Fitting a minibinder to the helicase domain of a viral large T antigen

A protein surface that mixes hydrocarbon with charge poses a double problem. A binder has to cover the nonpolar side chains closely, while offering a new partner to any polar group that it cuts off from water. The site considered here, on the SF3 helicase domain of large T antigen from budgerigar fledgling disease virus, is such a surface: valines and leucines on helices, and a phenylalanine on a loop, lie among aspartates, glutamines and a threonine.

The target sequence is: PDVDVIVDILQTMVKNPPKRRYYIFKGPVNTGKTTVAAAILALCTGASLNVNGTPDRLQFELGCAIDQFMVLFEDVKGTPEPDTNLPSGFGMVNLDNLRDHLEGSVPVNLERKHQNKVSQIFPPGIITMNNYVLPHTIQARARTLVNFKHIKVYAKALRNN

The starting design is a 79-residue helical minibinder: MRVTEETYEALYEALLRAGYSEDLARRLVRLLKEFAAANGKSSDDDGFPFPKDSPEYRRFRRALIEILDEMEEERRRRQ

Predicted starting complex, target first:
Amino acid sequence: PDVDVIVDILQTMVKNPPKRRYYIFKGPVNTGKTTVAAAILALCTGASLNVNGTPDRLQFELGCAIDQFMVLFEDVKGTPEPDTNLPSGFGMVNLDNLRDHLEGSVPVNLERKHQNKVSQIFPPGIITMNNYVLPHTIQARARTLVNFKHIKVYAKALRNN
Amino acid sequence: MRVTEETYEALYEALLRAGYSEDLARRLVRLLKEFAAANGKSSDDDGFPFPKDSPEYRRFRRALIEILDEMEEERRRRQ
């Protein structure tokens, strides 16, 4: 993807603004979305979180965000779009229930394994997903939706001409 | 995951291709490398970050904002 997007992501993460603090990387497998998201996460030494699990696991996953520069909600599952061959999941519902975390306007209580709870503004970050339905409520909290598709060089050149 | 040197080189080259100056591209890559290294030295195997009230984090944040502000200015000149 365009490196200007990476620069913009870094600016959002370091400024940690309220609202519109998440980038959504949406697309099928083998489009590079996970590789790019993982590279950005590694560059920023952020935390990868799995929100597809049970509520008990979710609470400890969220604790991994304590003091993190950014987070990656990896491979969030929900309701598949029509004509996709994808499994259903509850990750999108779980994420939708984290309004205060995603909005970043108020501190939230986080619990790290073997430590006391802390209260802090949840970090901004990236959400990666396959072709699942993107709820309007989550999209409204996103800064940018990046669609990952297979891009052929000749098709791009024709579009620019 | 740990960032490979190849990934840092790719970022550097992508910044140059986008028109950012060599000075800014080098400064950004160096800062990110330094932060990753310091983060690894300050935490155990769990990769625990510097606390956000630490002098290390404040220095990183300030340096990153400075570089990004300069990059935004250069980006506007390109367009």

Every structure described here is a computed model, and every effect on binding comes from a calculated score for the interface rather than from a measurement. Each variant is made from, and compared with, the best design up to that point, called the parent sequence. Substitutions always refer to the binder.

The first variant combines K52N, F60M and L68S. In the parent sequence, loop residue K52 lies against target D67 and hydrogen bonds to the backbone of target Q68. On the binder's third helix, F60 rests on target F69, and L68 on target L10 and Q11. Predicted affinity falls sharply, and the variant is set aside. Its placement on the target is too uncertain for new contacts to be read. Trading leucine for a small, polar serine plausibly removes useful packing, but any of the three changes could be responsible.

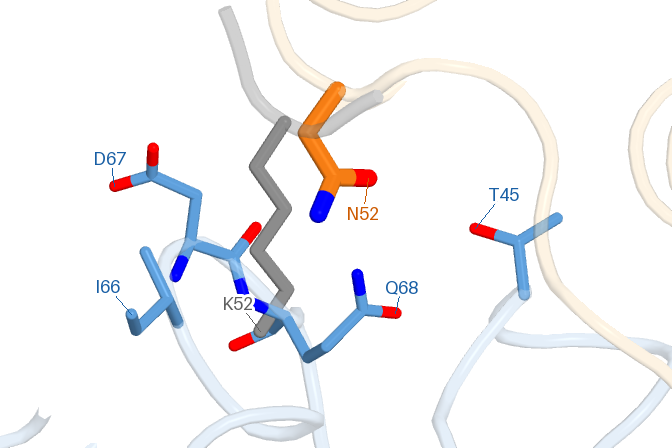
K52N is shown with the old binder laid onto the new pose, the old side chain in gray, the new one in orange, and target T45, I66, D67 and Q68 in blue. These views use one predicted model apiece and draw its polar contacts as dashes; the text goes by what most predictions agree on, which may be fewer bonds.

Next come G47S and L64Y. Binder G47, in a loop, only grazes target Q68, while L64 on the third helix sits against target V14 and F69. The pair comes out far behind in the prediction and is dropped. No reliable bound arrangement emerges. Tyrosine may be too bulky for the leucine's space, or the loop may need the backbone freedom of glycine.

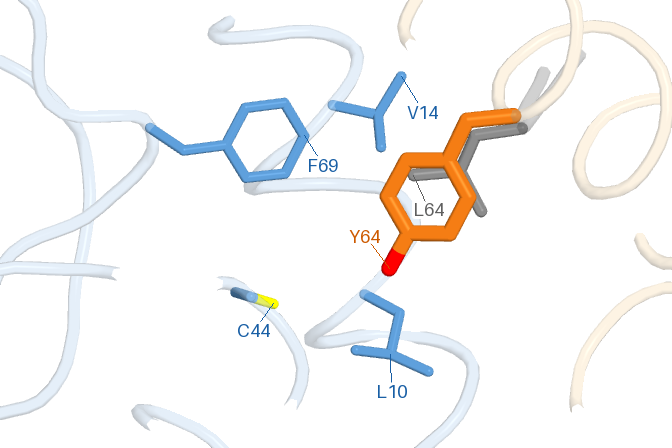
L64Y is shown with target L10, V14, C44 and F69.

Another variant pairs L32F with M71E. Binder L32, on the second helix, has marginal contact with target L43, and M71, on the third, lies against target V7. The predicted effect is strongly negative, so the parent sequence stays. The model cannot position this binder with confidence. A carboxylate beside a valine could be costly to strip of water, and the larger ring at position 32 could crowd its neighbors.

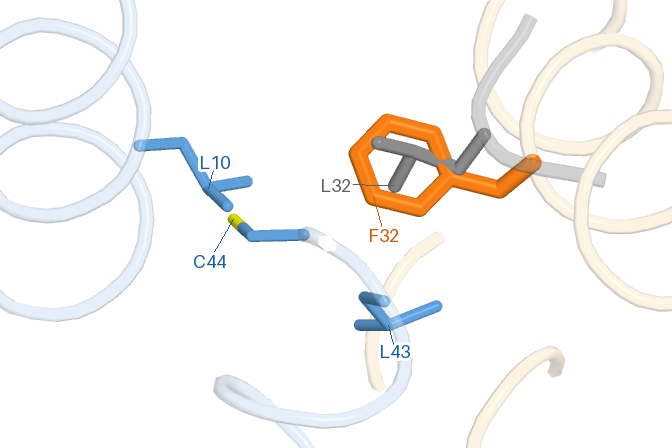
L32F is shown with target L10, L43 and C44.

R61M and E72H both alter the third helix. Binder R61 leans on target V14 and hydrogen bonds to its backbone, whereas E72 just reaches target Q11. This variant is far inferior by the score and is discarded, again without a trustworthy pose. Methionine can mimic the hydrocarbon stem of arginine but cannot donate its hydrogen bond, a possible cause that cannot be separated from the effect of E72H.

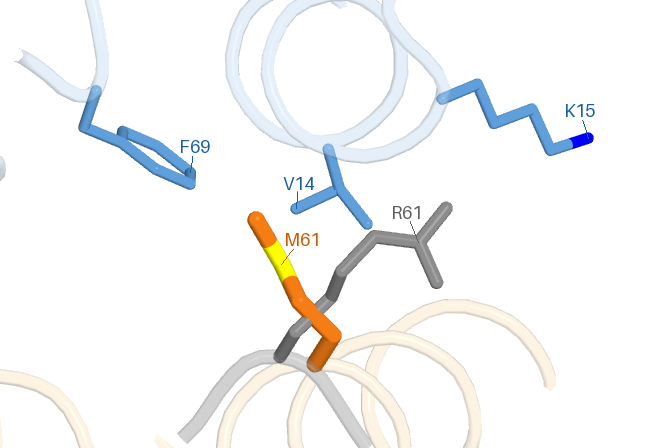
R61M is shown with target V14, K15 and F69.

The single substitution F48Y adds a hydroxyl to a loop phenylalanine that brushes target R112. Predicted affinity rises, and F48Y enters the parent sequence. The tyrosine packs against target R112 and Q115 and hydrogen bonds to Q115, although binder N39 loses its packing on target T45. The likely advantage is that tyrosine keeps the ring while offering a polar tip to polar surroundings.

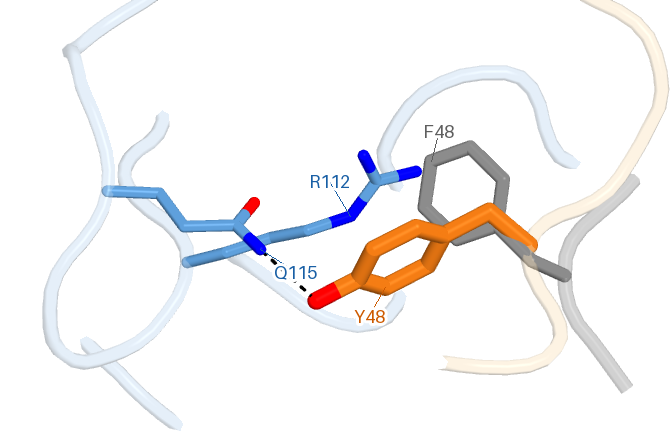
F48Y is shown with target R112 and Q115.

F60L, R61K and L68T are then made together on the third helix. The old residues touch target F69, target V14, and target L10 and Q11, respectively. Predicted affinity is much lower, and none is kept. Binder L60 has no lasting contact with the target. K61 meets target V14 and F69 but lacks the backbone hydrogen bond, and T68 touches target V7 and hydrogen bonds to Q11 while leaving L10. Some packing appears elsewhere, but binder Y48 and P49 lose contacts. The shorter side chains seem to fit less well as a group, and a new hydrogen bond is no guarantee of a net gain.

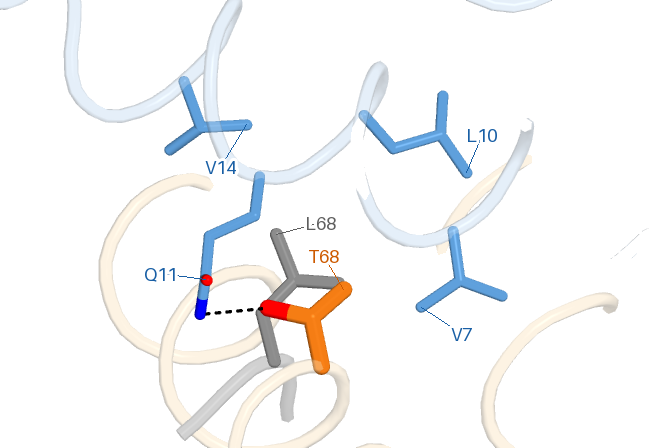
L68T is shown with target V7, L10, Q11 and V14.

The next variant carries R2G, F50L and L64M. In the binder's loops, R2 makes no consistent target contact and F50 skims target D67, while helical L64 touches target V14 and F69. It comes out slightly ahead in the prediction, so all three substitutions join F48Y. Binder G2 and L50 remain about as detached as their predecessors, and M64 retains only target V14. Elsewhere, binder F35 now reaches target F69, and binder I65 reaches target K15. A flexible methionine may let these neighbors settle, though the small gain cannot be assigned to one change.

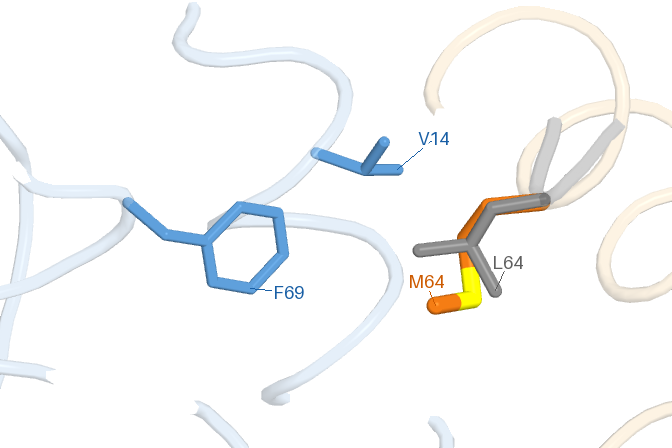
L64M is shown with target V14 and F69.

K52R is tested alone. The binder's lysine lies against target D67, hydrogen bonds to it through its own backbone, and also bonds to the backbone of target Q68. Predicted affinity is essentially unchanged, and the parent sequence stands. Arginine keeps the D67 contacts, packs on target Q68, and directs its side-chain hydrogen bond to the D67 backbone, while binder Y48 slips off target R112. This looks like an even exchange between two long, positive side chains.

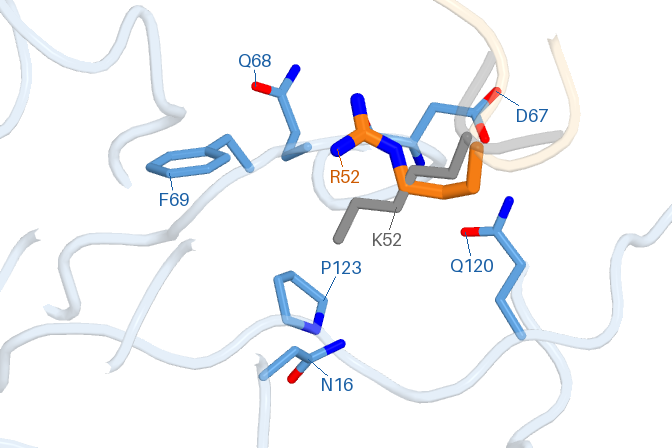
K52R is shown with target N16, D67, Q68, F69, Q120 and P123.

K52R then appears with A18G and R58K. Binder K52 holds target D67 and Q68 as before, A18 on the first helix lightly touches target V3 and D4, and R58 on the third has no regular target partner. The variant is level by the score and is not adopted. R52 stays on target D67 and now hydrogen bonds to target Q120 and the backbone of I121. Binder G18 grazes target V3, and K58 remains unengaged. Extra packing also appears elsewhere, so the contacts do not explain the lack of change.

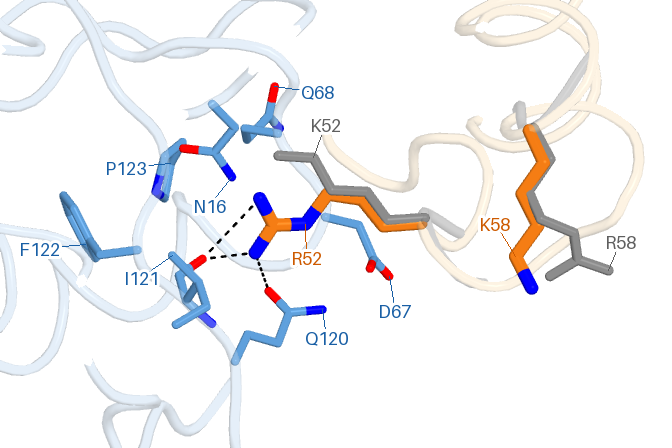
K52R and R58K are shown with target N16, D67, Q68, Q120, I121, F122 and P123.

F35L, N39S and Y48K follow. On the binder's second helix, F35 contacts target F69 and N39 hydrogen bonds to target T45, while Y48 in the loop engages target R112 and Q115. The predicted effect is negative, and the parent sequence is retained. L35 shifts to target C44 and T45, S39 preserves the bond to T45, and K48 finds no stable partner. Binder T7 gains contacts with target N160 as binder L11 leaves target L43. Loss of either aromatic ring could matter, and lysine may also be repelled by target R112.

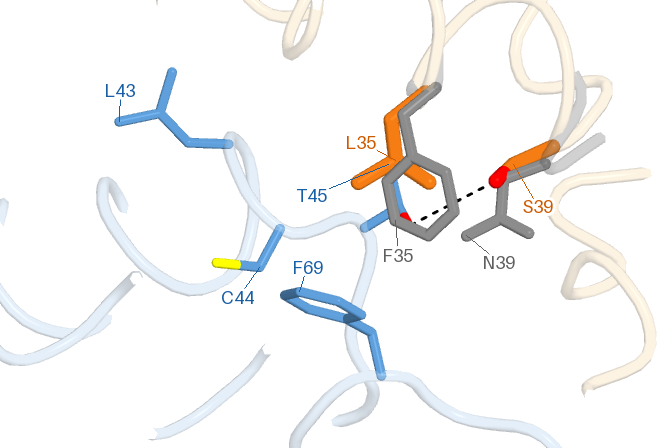
F35L and N39S are shown with target L43, C44, T45 and F69.

N39T with K52R changes the binder's hydrogen bond partner for target T45 and its contact with target D67 and Q68. The prediction puts this variant about even with the parent sequence, which stays in place. Both new residues reproduce the old contacts. Binder F35 and P49 gain some packing, and Y48 loses target R112. Threonine's hydroxyl appears able to stand in for the asparagine amide.

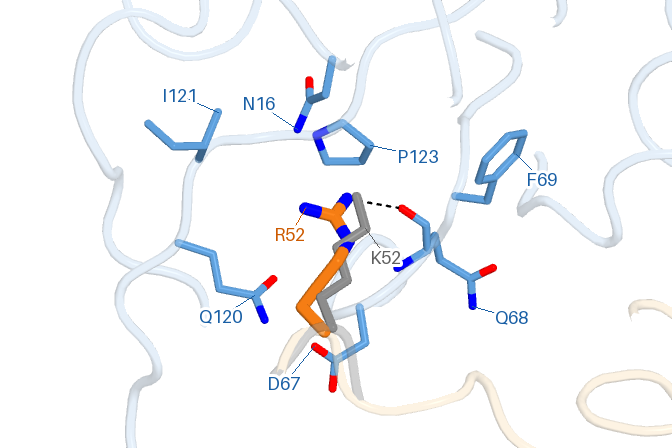
K52R is shown with target N16, D67, Q68, F69, Q120, I121 and P123.

D45R with K52R reverses the charge of a loop residue that has no persistent target contact, and again replaces the lysine beside target D67 and Q68. The predicted effect is neutral, and neither change is carried forward. Binder R45 is also unengaged, and R52 concentrates on target D67. A salt bridge forms between binder R75 and target D8, perhaps offset as binder F60 and I65 lose their packing on target F69 and K15.

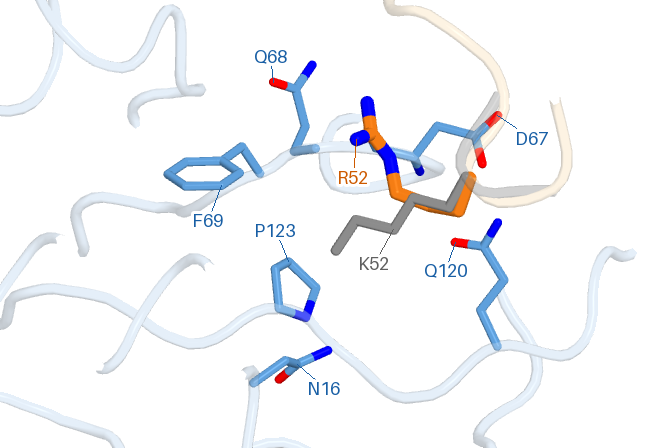
K52R is shown with target N16, D67, Q68, F69, Q120 and P123.

F35N, on its own, puts a small amide in place of the second-helix ring that meets target F69. Predicted affinity falls steeply, and the phenylalanine stays. N35 hydrogen bonds to target T45, but binder N39 loses its own bond to that residue. Farther away, binder Y20 loses target V7 and binder Y48 loses target R112, despite some new packing elsewhere. Because this substitution is isolated, it shows that position 35 matters. The likely reason is that nonpolar packing is surrendered for a hydrogen bond that a neighbor already supplied.

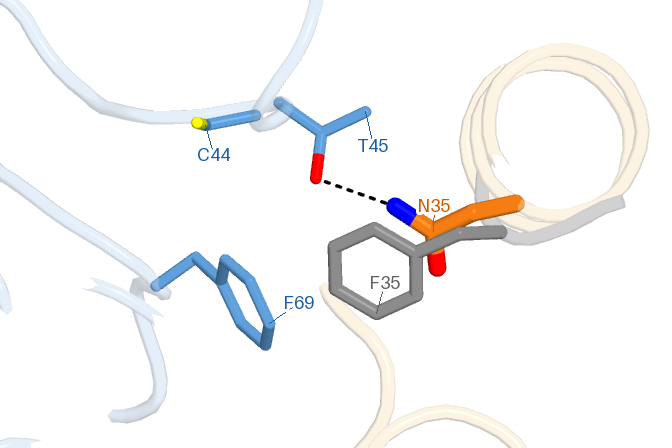
F35N is shown with target C44, T45 and F69.

Y20H, F35W and M64I come as a set. Binder Y20, in a loop, hydrogen bonds to target D4 and covers target V7, F35 meets target F69, and M64 meets target V14. The set is far inferior by the score and is rejected. H20 scarcely reaches target D4, whereas W35 keeps target F69 and adds a hydrogen bond to T45, and I64 keeps target V14. The binder's N-terminal region picks up target N160 and N161, while binder L28 and Y48 lose packing. The missing tyrosine contacts, or displacement by the bulky tryptophan, could account for the result.

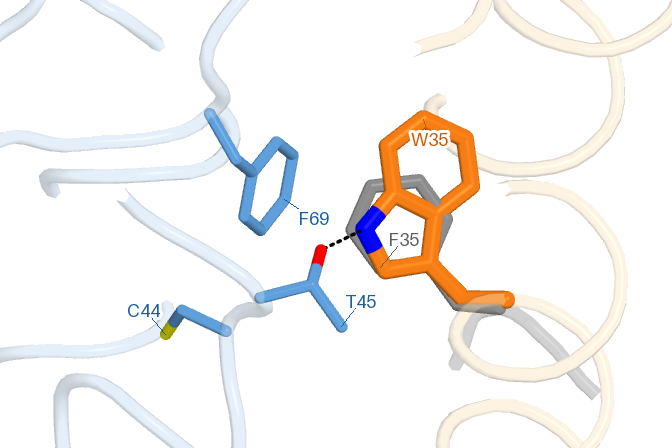
F35W is shown with target C44, T45 and F69.

P51D and K52R change adjacent loop residues. Binder P51 makes glancing contact with target D67, and K52 engages target D67 and Q68. Predicted affinity is slightly higher, and both enter the parent sequence. D51 has no steady partner on the target, but R52 hydrogen bonds to the backbones of target Q68 and F69, and binder L50 forms a backbone-to-backbone bond with target D67. Binder F35 and N39 gain packing, while L11, Y48 and F60 lose some. Since K52R alone is neutral, replacing the proline probably contributes, perhaps by freeing the loop to present its backbone and arginine differently.

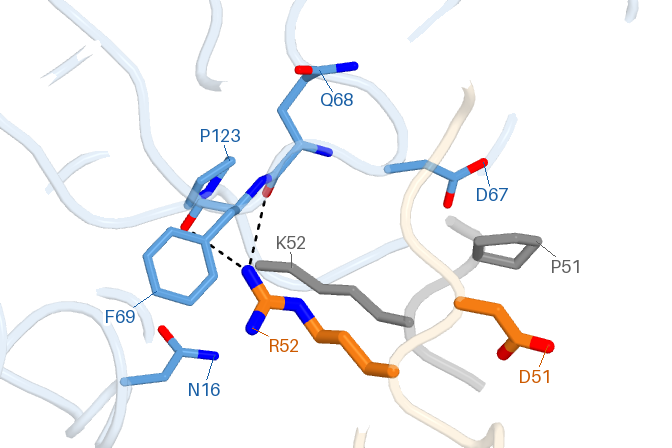
K52R and P51D are shown with target N16, D67, Q68, F69 and P123.

This variant is the best design overall. It carries R2G, F48Y, F50L, P51D, K52R and L64M, has a confidently modelled interface, and comes out far ahead of the starting design in the prediction.

Its sequence is: MGVTEETYEALYEALLRAGYSEDLARRLVRLLKEFAAANGKSSDDDGYPLDRDSPEYRRFRRAMIEILDEMEEERRRRQ

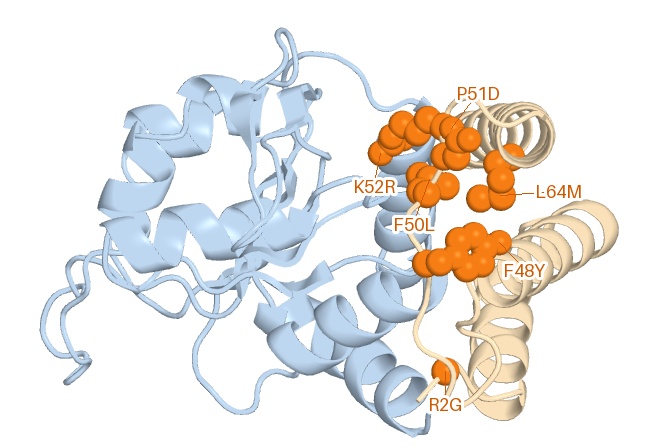
The whole final complex is shown with the target in pale blue, the binder in pale orange, and the side chains that differ from the start as orange spheres.

For this target, the predictions favor continuous nonpolar cover over target V3, V7, L10 and V14, supplied by binder A14, L15, Y20, L28, L32, M64, I65, L68 and M71. Binder V3 and Y8 cover target L43. Leucine or methionine suits binder position 64, and phenylalanine is the preferred residue among those tried at position 35, against target C44 and F69.

Around that core, the predictions favor matched polar partners: binder Y20 and R78 for target D4, binder D69 and E72 for target Q11, and asparagine or threonine at binder position 39 for target T45. Long donors reach the target's backbone, with arginine at binder position 61 and lysine or arginine at 52, where arginine is slightly preferred only alongside D51. Tyrosine is favored over phenylalanine at binder position 48, although its contacts vary and are not a firm part of the final interface.

The clearest thing to avoid, by these predictions, is a small polar residue such as asparagine at binder position 35. Variants with smaller or more polar residues at positions 20, 68 and 71, larger rings at 32, 35 and 64, or replacements for F60 or R61 also fare poorly, but those substitutions come in groups, so each is a caution rather than an established cause.